Q: How does a nanobody grip a patch made mostly of leucine, isoleucine, phenylalanine and proline, with few polar groups to steer it? That is the problem posed by this site on a cyanobacterial Activator of Hsp90 ATPase 1 family protein.

The target is: MWGKFQQSELRIEVSADEKKLKDSLLNIEQLEKWFFPLKFQDKRPNQLESGDKFIIKLGLVEVRNEVEIINSNCIRFLLSGGIDGYQEWCWGDEWIQSRLEGVSILPLNFAQTMNLLRLRTFVGAEIGERK

The starting nanobody is: EVQLVESGGGLVQAGGSLRLSCVASGITIEDDFLAWYRQPPGNERDWVATIWEDYTHYADSVKGRFTVSRDNAKNTLYLQMNSLEPEDTATYYCWDVFHFIWGQGTLVTVSS

Folding the sequences together gives this model.
């Protein structure tokens, strides 16, 4: 089966400040709550750091991730396997943006849209600032 | 032993409708990441529609005309195709992403 190059960039408004969004994207325990179907093999109370590697399993399909760079408001993952490309998340007060580019037979826009909506629900469900 | 089998393809006039079925055997497709793709003659396989849990998503070219659904009791994925156009002519394939299994395809020909 042939993979195709796909590009998808979506920006949405969310009910969360910059700090909450950063925690939601860098804290491994929080990632597992919203980023479907991500499950880490070992449950670590760790933040993601540059060079960290993990695998997202979609059944028999594996998408390998490597954290390429983290700066104050963005994180970029290099992808291989089921997707050959990258995904970048950038955030600020009450907004988040994701860019997903790569070659895959997976419908990347669908997966990105679903996970952006899950993130919006997660951060807006009062598990952030109002606790 | 593990198979996805599409059916329901055929020749239809523009403006008509067809319902495709994809029956799974040897696996259970409940809650799986399932998709319909199509391959027009002489072209690459293109994404058509996806269903995952309760979410559905459609290619712009079919939005409003096609509906993806599933019946977990019958272990079957469906594609309802309405208002068919000649450009919808293709071999349609179902795909179970989690099991990485494709069906054999069913040919849909839409005549003008």
């Amino acid at each position: 089966m042939w993979g195709k190059f796909q590009q998808s960039e979506l920006r949405i408004e969310v009910s969360a400040d910059e700090k909450k969004l950063k925690d939601s994207l860098l804290n491994i325990e929080q990632l597992e709550k919203w980023f479907f179907p991500l499950k880490f093999q070992d449950k670590r109370p760790n933040q993601l750091e540059s060079g960290d590697k993990f695998i997202i399993k979609l059944g028999l399909v594996e998408v390998r991730n490597e954290v390429e760079i983290i700066n104050s408001n963005c994180i970029r993952f290099l992808l291989s396997g089921g997707i050959d490309g990258y995904q970048e998340w950038c955030w600020g007060d009450e907004w988040i943006q994701s860019r997903l580019e790569g070659v895959s037979i997976l419908p990347l826009n669908f997966a990105q849209t679903m996970n952006l909506l899950r993130l919006r629900t997660f951060v807006g469900a009062e598990i952030g600032e109002r606790k | 032993e593990v198979q996805l089998v599409e059916s329901g393809g055929g020749l239809v006039q523009a403006g008509g409708s067809l319902r495709l079925s994809c029956v799974a055997s040897g696996i259970t497709i409940e809650d799986d990441f399932l998709a319909w793709y199509r391959q027009p003659p002489g072209n690459e396989r293109d994404w058509v529609a996806t269903i995952w849990e309760d979410y559905t998503h459609y290619a712009d070219s079919v939005k409003g005309r096609f509906t993806v659904s599933r019946d977990n009791a019958k272990n079957t994925l469906y594609l309802q195709m309405n208002s068919l156009e000649p450009e919808d002519t293709a071999t349609y394939y179902c795909w179970d992403v989690f099991h990485f299994i494709w069906g054999q395809g069913t040919l849909v020909t839409v005549s003008s």

A: Such surfaces generally call for matching shapes that exclude water. Here, structures and outcomes alike are computed rather than measured, with each effect coming from a comparison of predicted interfaces. Numbering is sequential along each chain, not an antibody scheme. Mutations are always in the nanobody, made on the best design so far, called the template.

Q: F33 rests on target P107 and F110. H57 contacts target F110 and hydrogen-bonds to N109. F98 lies against target L58 and G59, with a backbone hydrogen bond to L60. Should F33L/H57F/F98L be considered a gain-of-binding mutant?

A: No, it is predicted to lose binding heavily. No reliable pose emerges, so contacts cannot explain the loss.

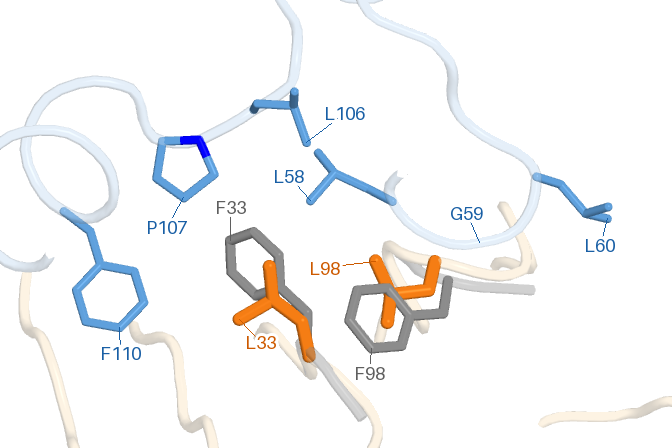
F98L and F33L overlaid on the template's pose near target L58, P107 and F110, with old side chains gray, new ones orange and target residues blue. Only one of the repeated predictions is pictured each time, with dashes for its possible hydrogen bonds; only those that persist from model to model count as bonds in the text.

Q: W95 covers target I105 and L106. What is the expected affinity change when W95F joins F33I and F98A?

A: A decrease, with no dependable pose. All three side chains shrink, which may leave the hydrophobic patch less well covered.

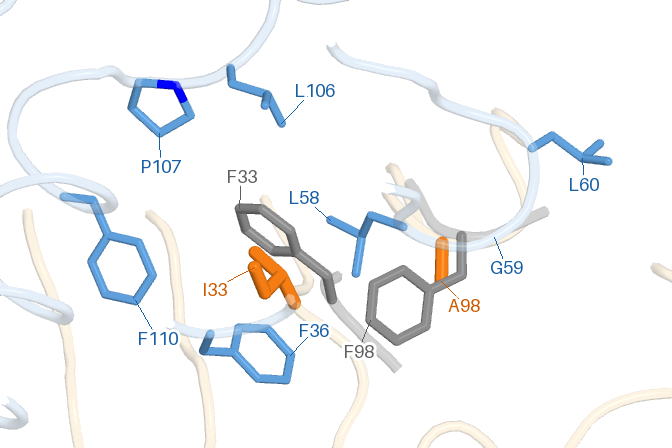
F98A and F33I beside target L58, G59, P107 and F110.

Q: T50 touches target F110, and F100 touches target V61. What's the binding verdict on F33L/T50R/F100L?

A: Unfavorable: much weaker predicted binding, and an uncertain placement. Burying arginine's charge beside a phenylalanine could be costly, but its effect is not separated from the others.

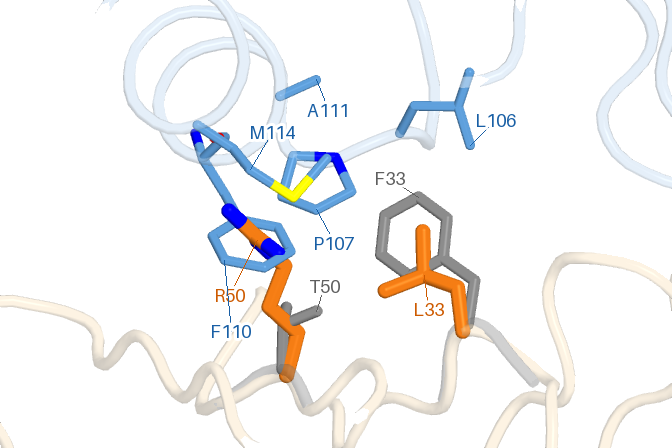
F33L and T50R overlaid on the template's pose near target P107, F110 and M114.

Q: W52 spans target F36, P37, L58, F110 and M114, while F33 meets target P107 and F110. Does F33W/W52Y gain binding?

A: Yes, a gain is predicted, and this becomes the template. W33 keeps the old contacts and adds target L58 and L106, while Y52 retains target F36, F110 and M114. Moving the larger ring to position 33 may fit the surface better, though neither mutation is tested alone.

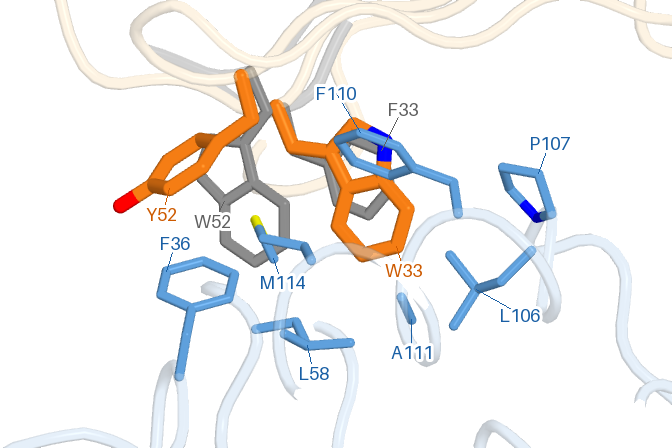
W52Y and F33W among target F36, L58, L106, F110 and M114.

Q: W33 now has that wider reach, H57 contacts target N109 and F110, and F98 contacts target F36 and L58. What affinity change is expected for W33F/H57L/F98E?

A: None to speak of, so the template stays. F33 meets target F36, L58, P107 and F110, and L57 lies against target N109, F110 and T113. E98 keeps target L58 and the backbone bond to L60, which needs no particular side chain and may help explain the tolerance.

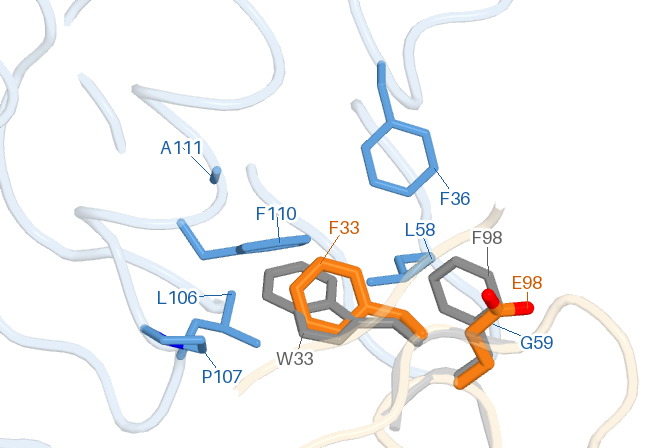
W33F and F98E near target F36, L58, P107 and F110.

Q: Y55 leans on target F110 and M114. What's the verdict on Y55E/H57L/F98E?

A: Unfavorable: far weaker modelled binding, without a trustworthy pose. The other two mutations were just tolerated, so suspicion falls on Y55E, which replaces a ring with a charge beside nonpolar residues.

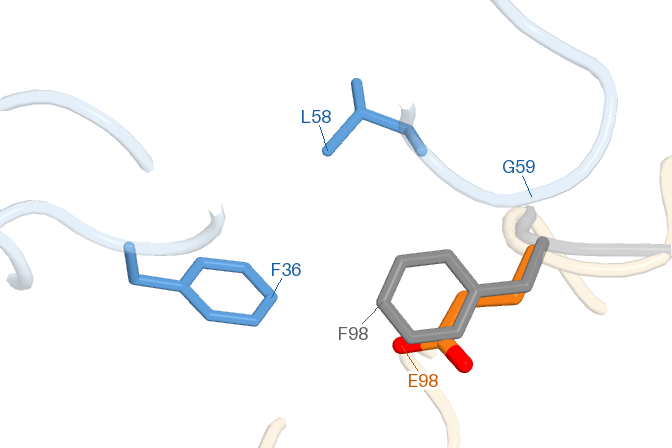
F98E overlaid on the template's pose beside target F36, L58 and G59.

Q: W33 and Y55 share target F110, and F98 touches target F36 and L58. Is W33F/Y55H/F98A a gain-of-binding mutant?

A: No, predicted binding falls sharply. The placement is unresolved, but trimming three aromatic side chains at once plausibly gives up too much nonpolar surface.

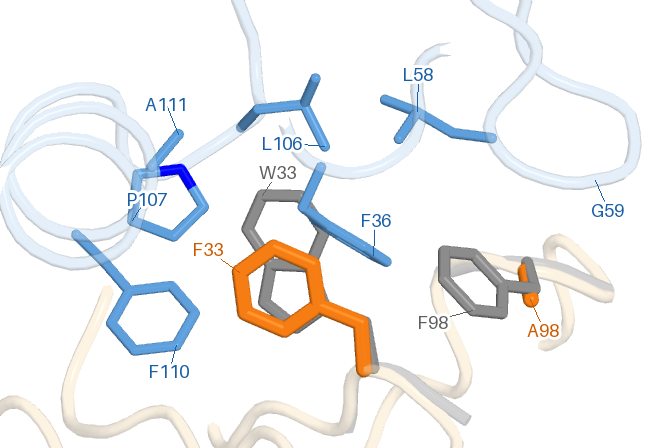
W33F and F98A overlaid on the template's pose near target F36, L58 and F110.

Q: Y52 contacts target F36, F110 and M114, sharing the first with the nanobody's F98. What is the expected affinity change for Y52W/F98D?

A: A large decrease, with no reliable geometry. Tryptophans at both 33 and 52 might crowd each other, or aspartate might sit poorly beside target L58.

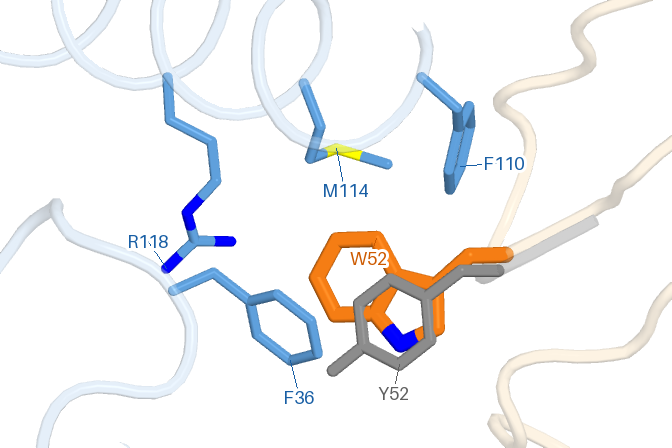
Y52W beside target F36, F110, M114 and R118.

Q: W33, Y55 and H57 all touch target F110. What's the binding verdict on W33F/Y55R/H57L?

A: Unfavorable: computed binding is much weaker, and the pose is unsettled. W33F and H57L were tolerated together earlier, alongside F98E, which suggests that position 55 dislikes either charge.

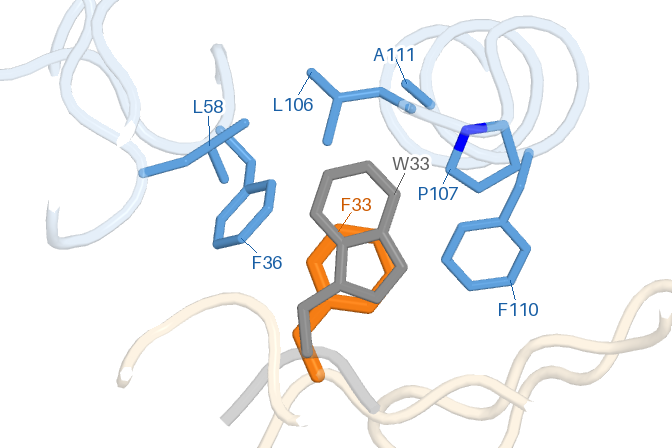
W33F among target F36, L58, L106, P107 and F110.

Q: H99 only grazes target L60, while T50 meets target F110 and F98 meets target F36 and L58. Should T50S/F98Y/H99R count as a gain?

A: No, it is predicted to lose binding. With no credible pose, the cause remains open.

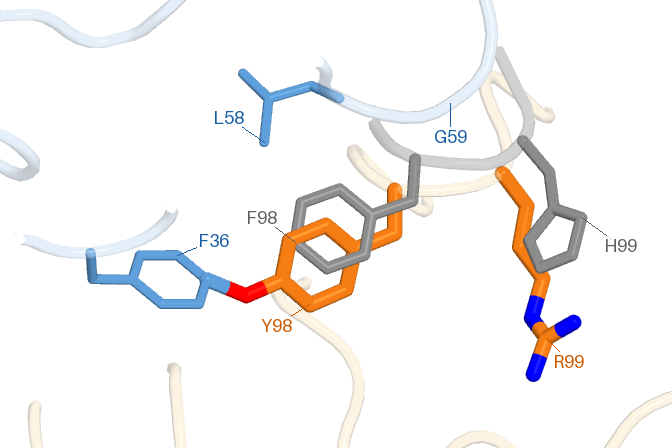
F98Y and H99R near target F36, L58 and G59.

Q: W33 and W95 both cover target L106, and Y52 reaches target F36, F110 and M114. How is affinity expected to change with W33L/Y52W/W95I?

A: A steep decrease is predicted. The new contacts are uncertain, but leucine and isoleucine may be too small to replace two broad rings.

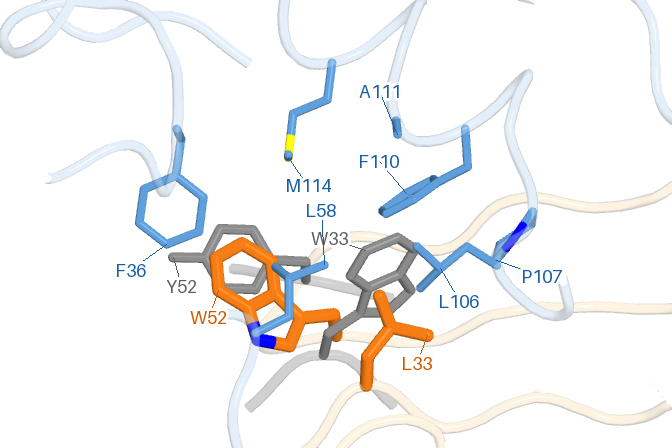
W33L and Y52W among target F36, L106, F110 and M114.

Q: H57 hydrogen-bonds to target N109, and F98 rests on target F36 and L58. What's the verdict on H57L/F98E alone?

A: Indifferent: no real change in predicted binding, and the template stays. L57 contacts target N109 and F110 without the hydrogen bond, while E98 keeps target L58 and the L60 backbone bond. Additions elsewhere, including a salt bridge from E53 to target R118, may offset the losses. This also singles out Y55E as what spoiled the earlier mutant carrying this pair.

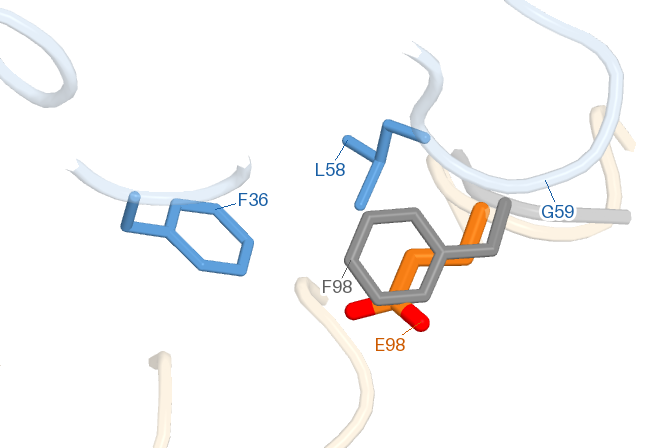
F98E beside target F36, L58 and G59.

Q: Y55 touches target F110 and M114, H57 touches target N109 and F110, and V97 merely brushes target L58, V61 and L106. Is Y55F/H57G/V97I a gain-of-binding mutant?

A: Yes, the predicted gain is large, and it becomes the template. F55 adds target L117 and R118, G57 hardly reaches target F110, and I97 settles against target L106. Losing the hydroxyl may let the ring lie closer along the target helix, with glycine making room, while isoleucine's extra carbon may fill a gap. The credit belongs to the set.

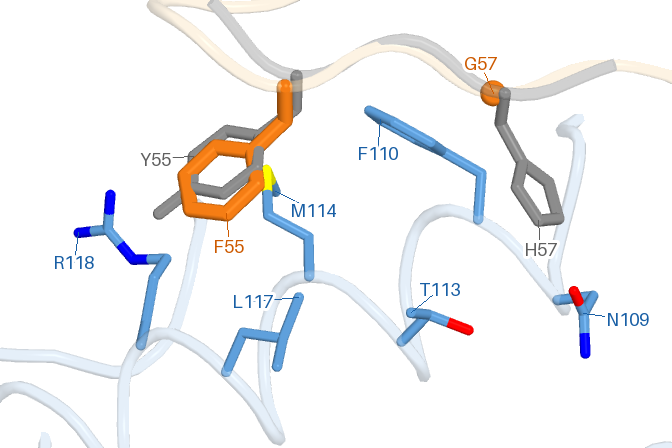
Y55F and H57G near target N109, F110, M114, L117 and R118.

Q: In this template, F98 contacts target F36 and L58, H99 has no consistent partner, and F100 contacts target L60 and V61. What is the expected affinity change for F98A/H99R/F100W?

A: An increase, and all three mutations are carried forward. W100 bridges target L58, V61, I105 and L106. A98 forms a backbone hydrogen bond with target G59, and R99 only skims the surface. W33 trades target L58 for A111, and I97 adds target P107. A small residue at 98 may let the loop seat the larger ring at 100.

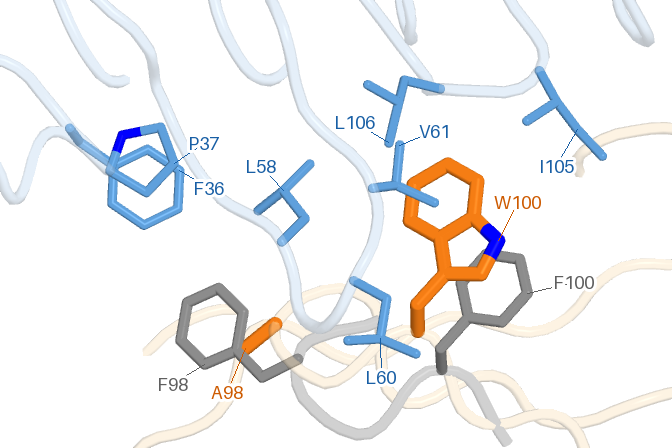
F100W and F98A among target L58, V61, I105 and L106.

Q: G57 grazes target F110, I97 contacts target L58, L106 and P107, and W100 makes that bridge. What's the binding verdict on G57L/I97V/W100F?

A: Unfavorable: far weaker predicted binding. L57 gains packing against target N109 and F110, but V97 and F100 make only glancing contact, and A98 loses its bond to target G59. Since leucine at 57 was tolerated before, the smaller CDR3 side chains seem the likelier cause.

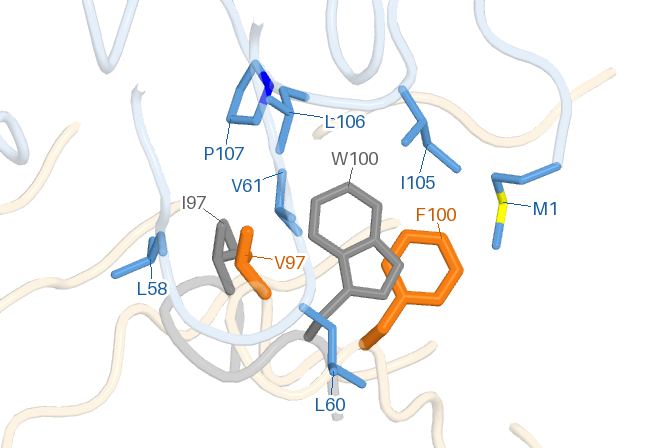
W100F and I97V near target L58, V61, I105 and L106.

Q: Which design comes out best overall?

A: The one carrying F33W, W52Y, Y55F, H57G, V97I, F98A, H99R and F100W. It has a confidently modelled interface and is predicted to bind far better than the start.

Its sequence is: EVQLVESGGGLVQAGGSLRLSCVASGITIEDDWLAWYRQPPGNERDWVATIYEDFTGYADSVKGRFTVSRDNAKNTLYLQMNSLEPEDTATYYCWDIARWIWGQGTLVTVSS

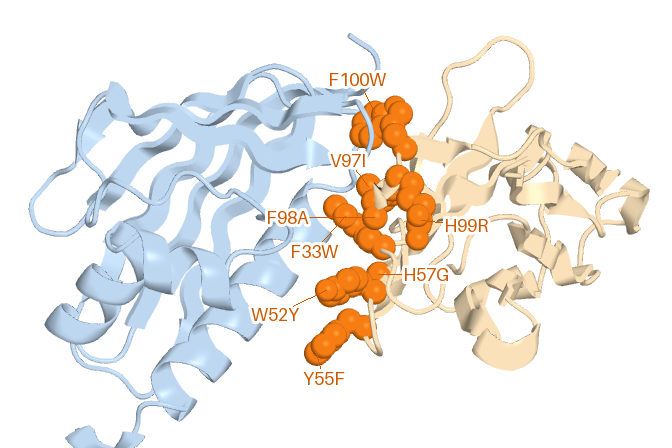
The whole final complex, with the target pale blue, the nanobody pale orange and the mutated side chains as orange spheres.

Q: What does this target want from a binder?

A: The predictions favor aromatic rings around target F110: tryptophan at 33, where phenylalanine can also serve, tyrosine at 52, and phenylalanine at 55, reaching target M114 and L117. They also favor bulky hydrophobic side chains in CDR3, with W95, I97 and W100 together covering target L58, V61, I105 and L106.

Polar anchors persist from the start, though they are never varied: Y37 bonds to the backbone of target I105, and D46 pairs with target K4. Positions 57 and 98 can be small in suitable company, with 98 contributing through its backbone. The predictions disfavor charge at 55 and, generally, shrinking several hydrophobic contacts together. Because the mutations come in groups, these preferences are best trusted as combinations.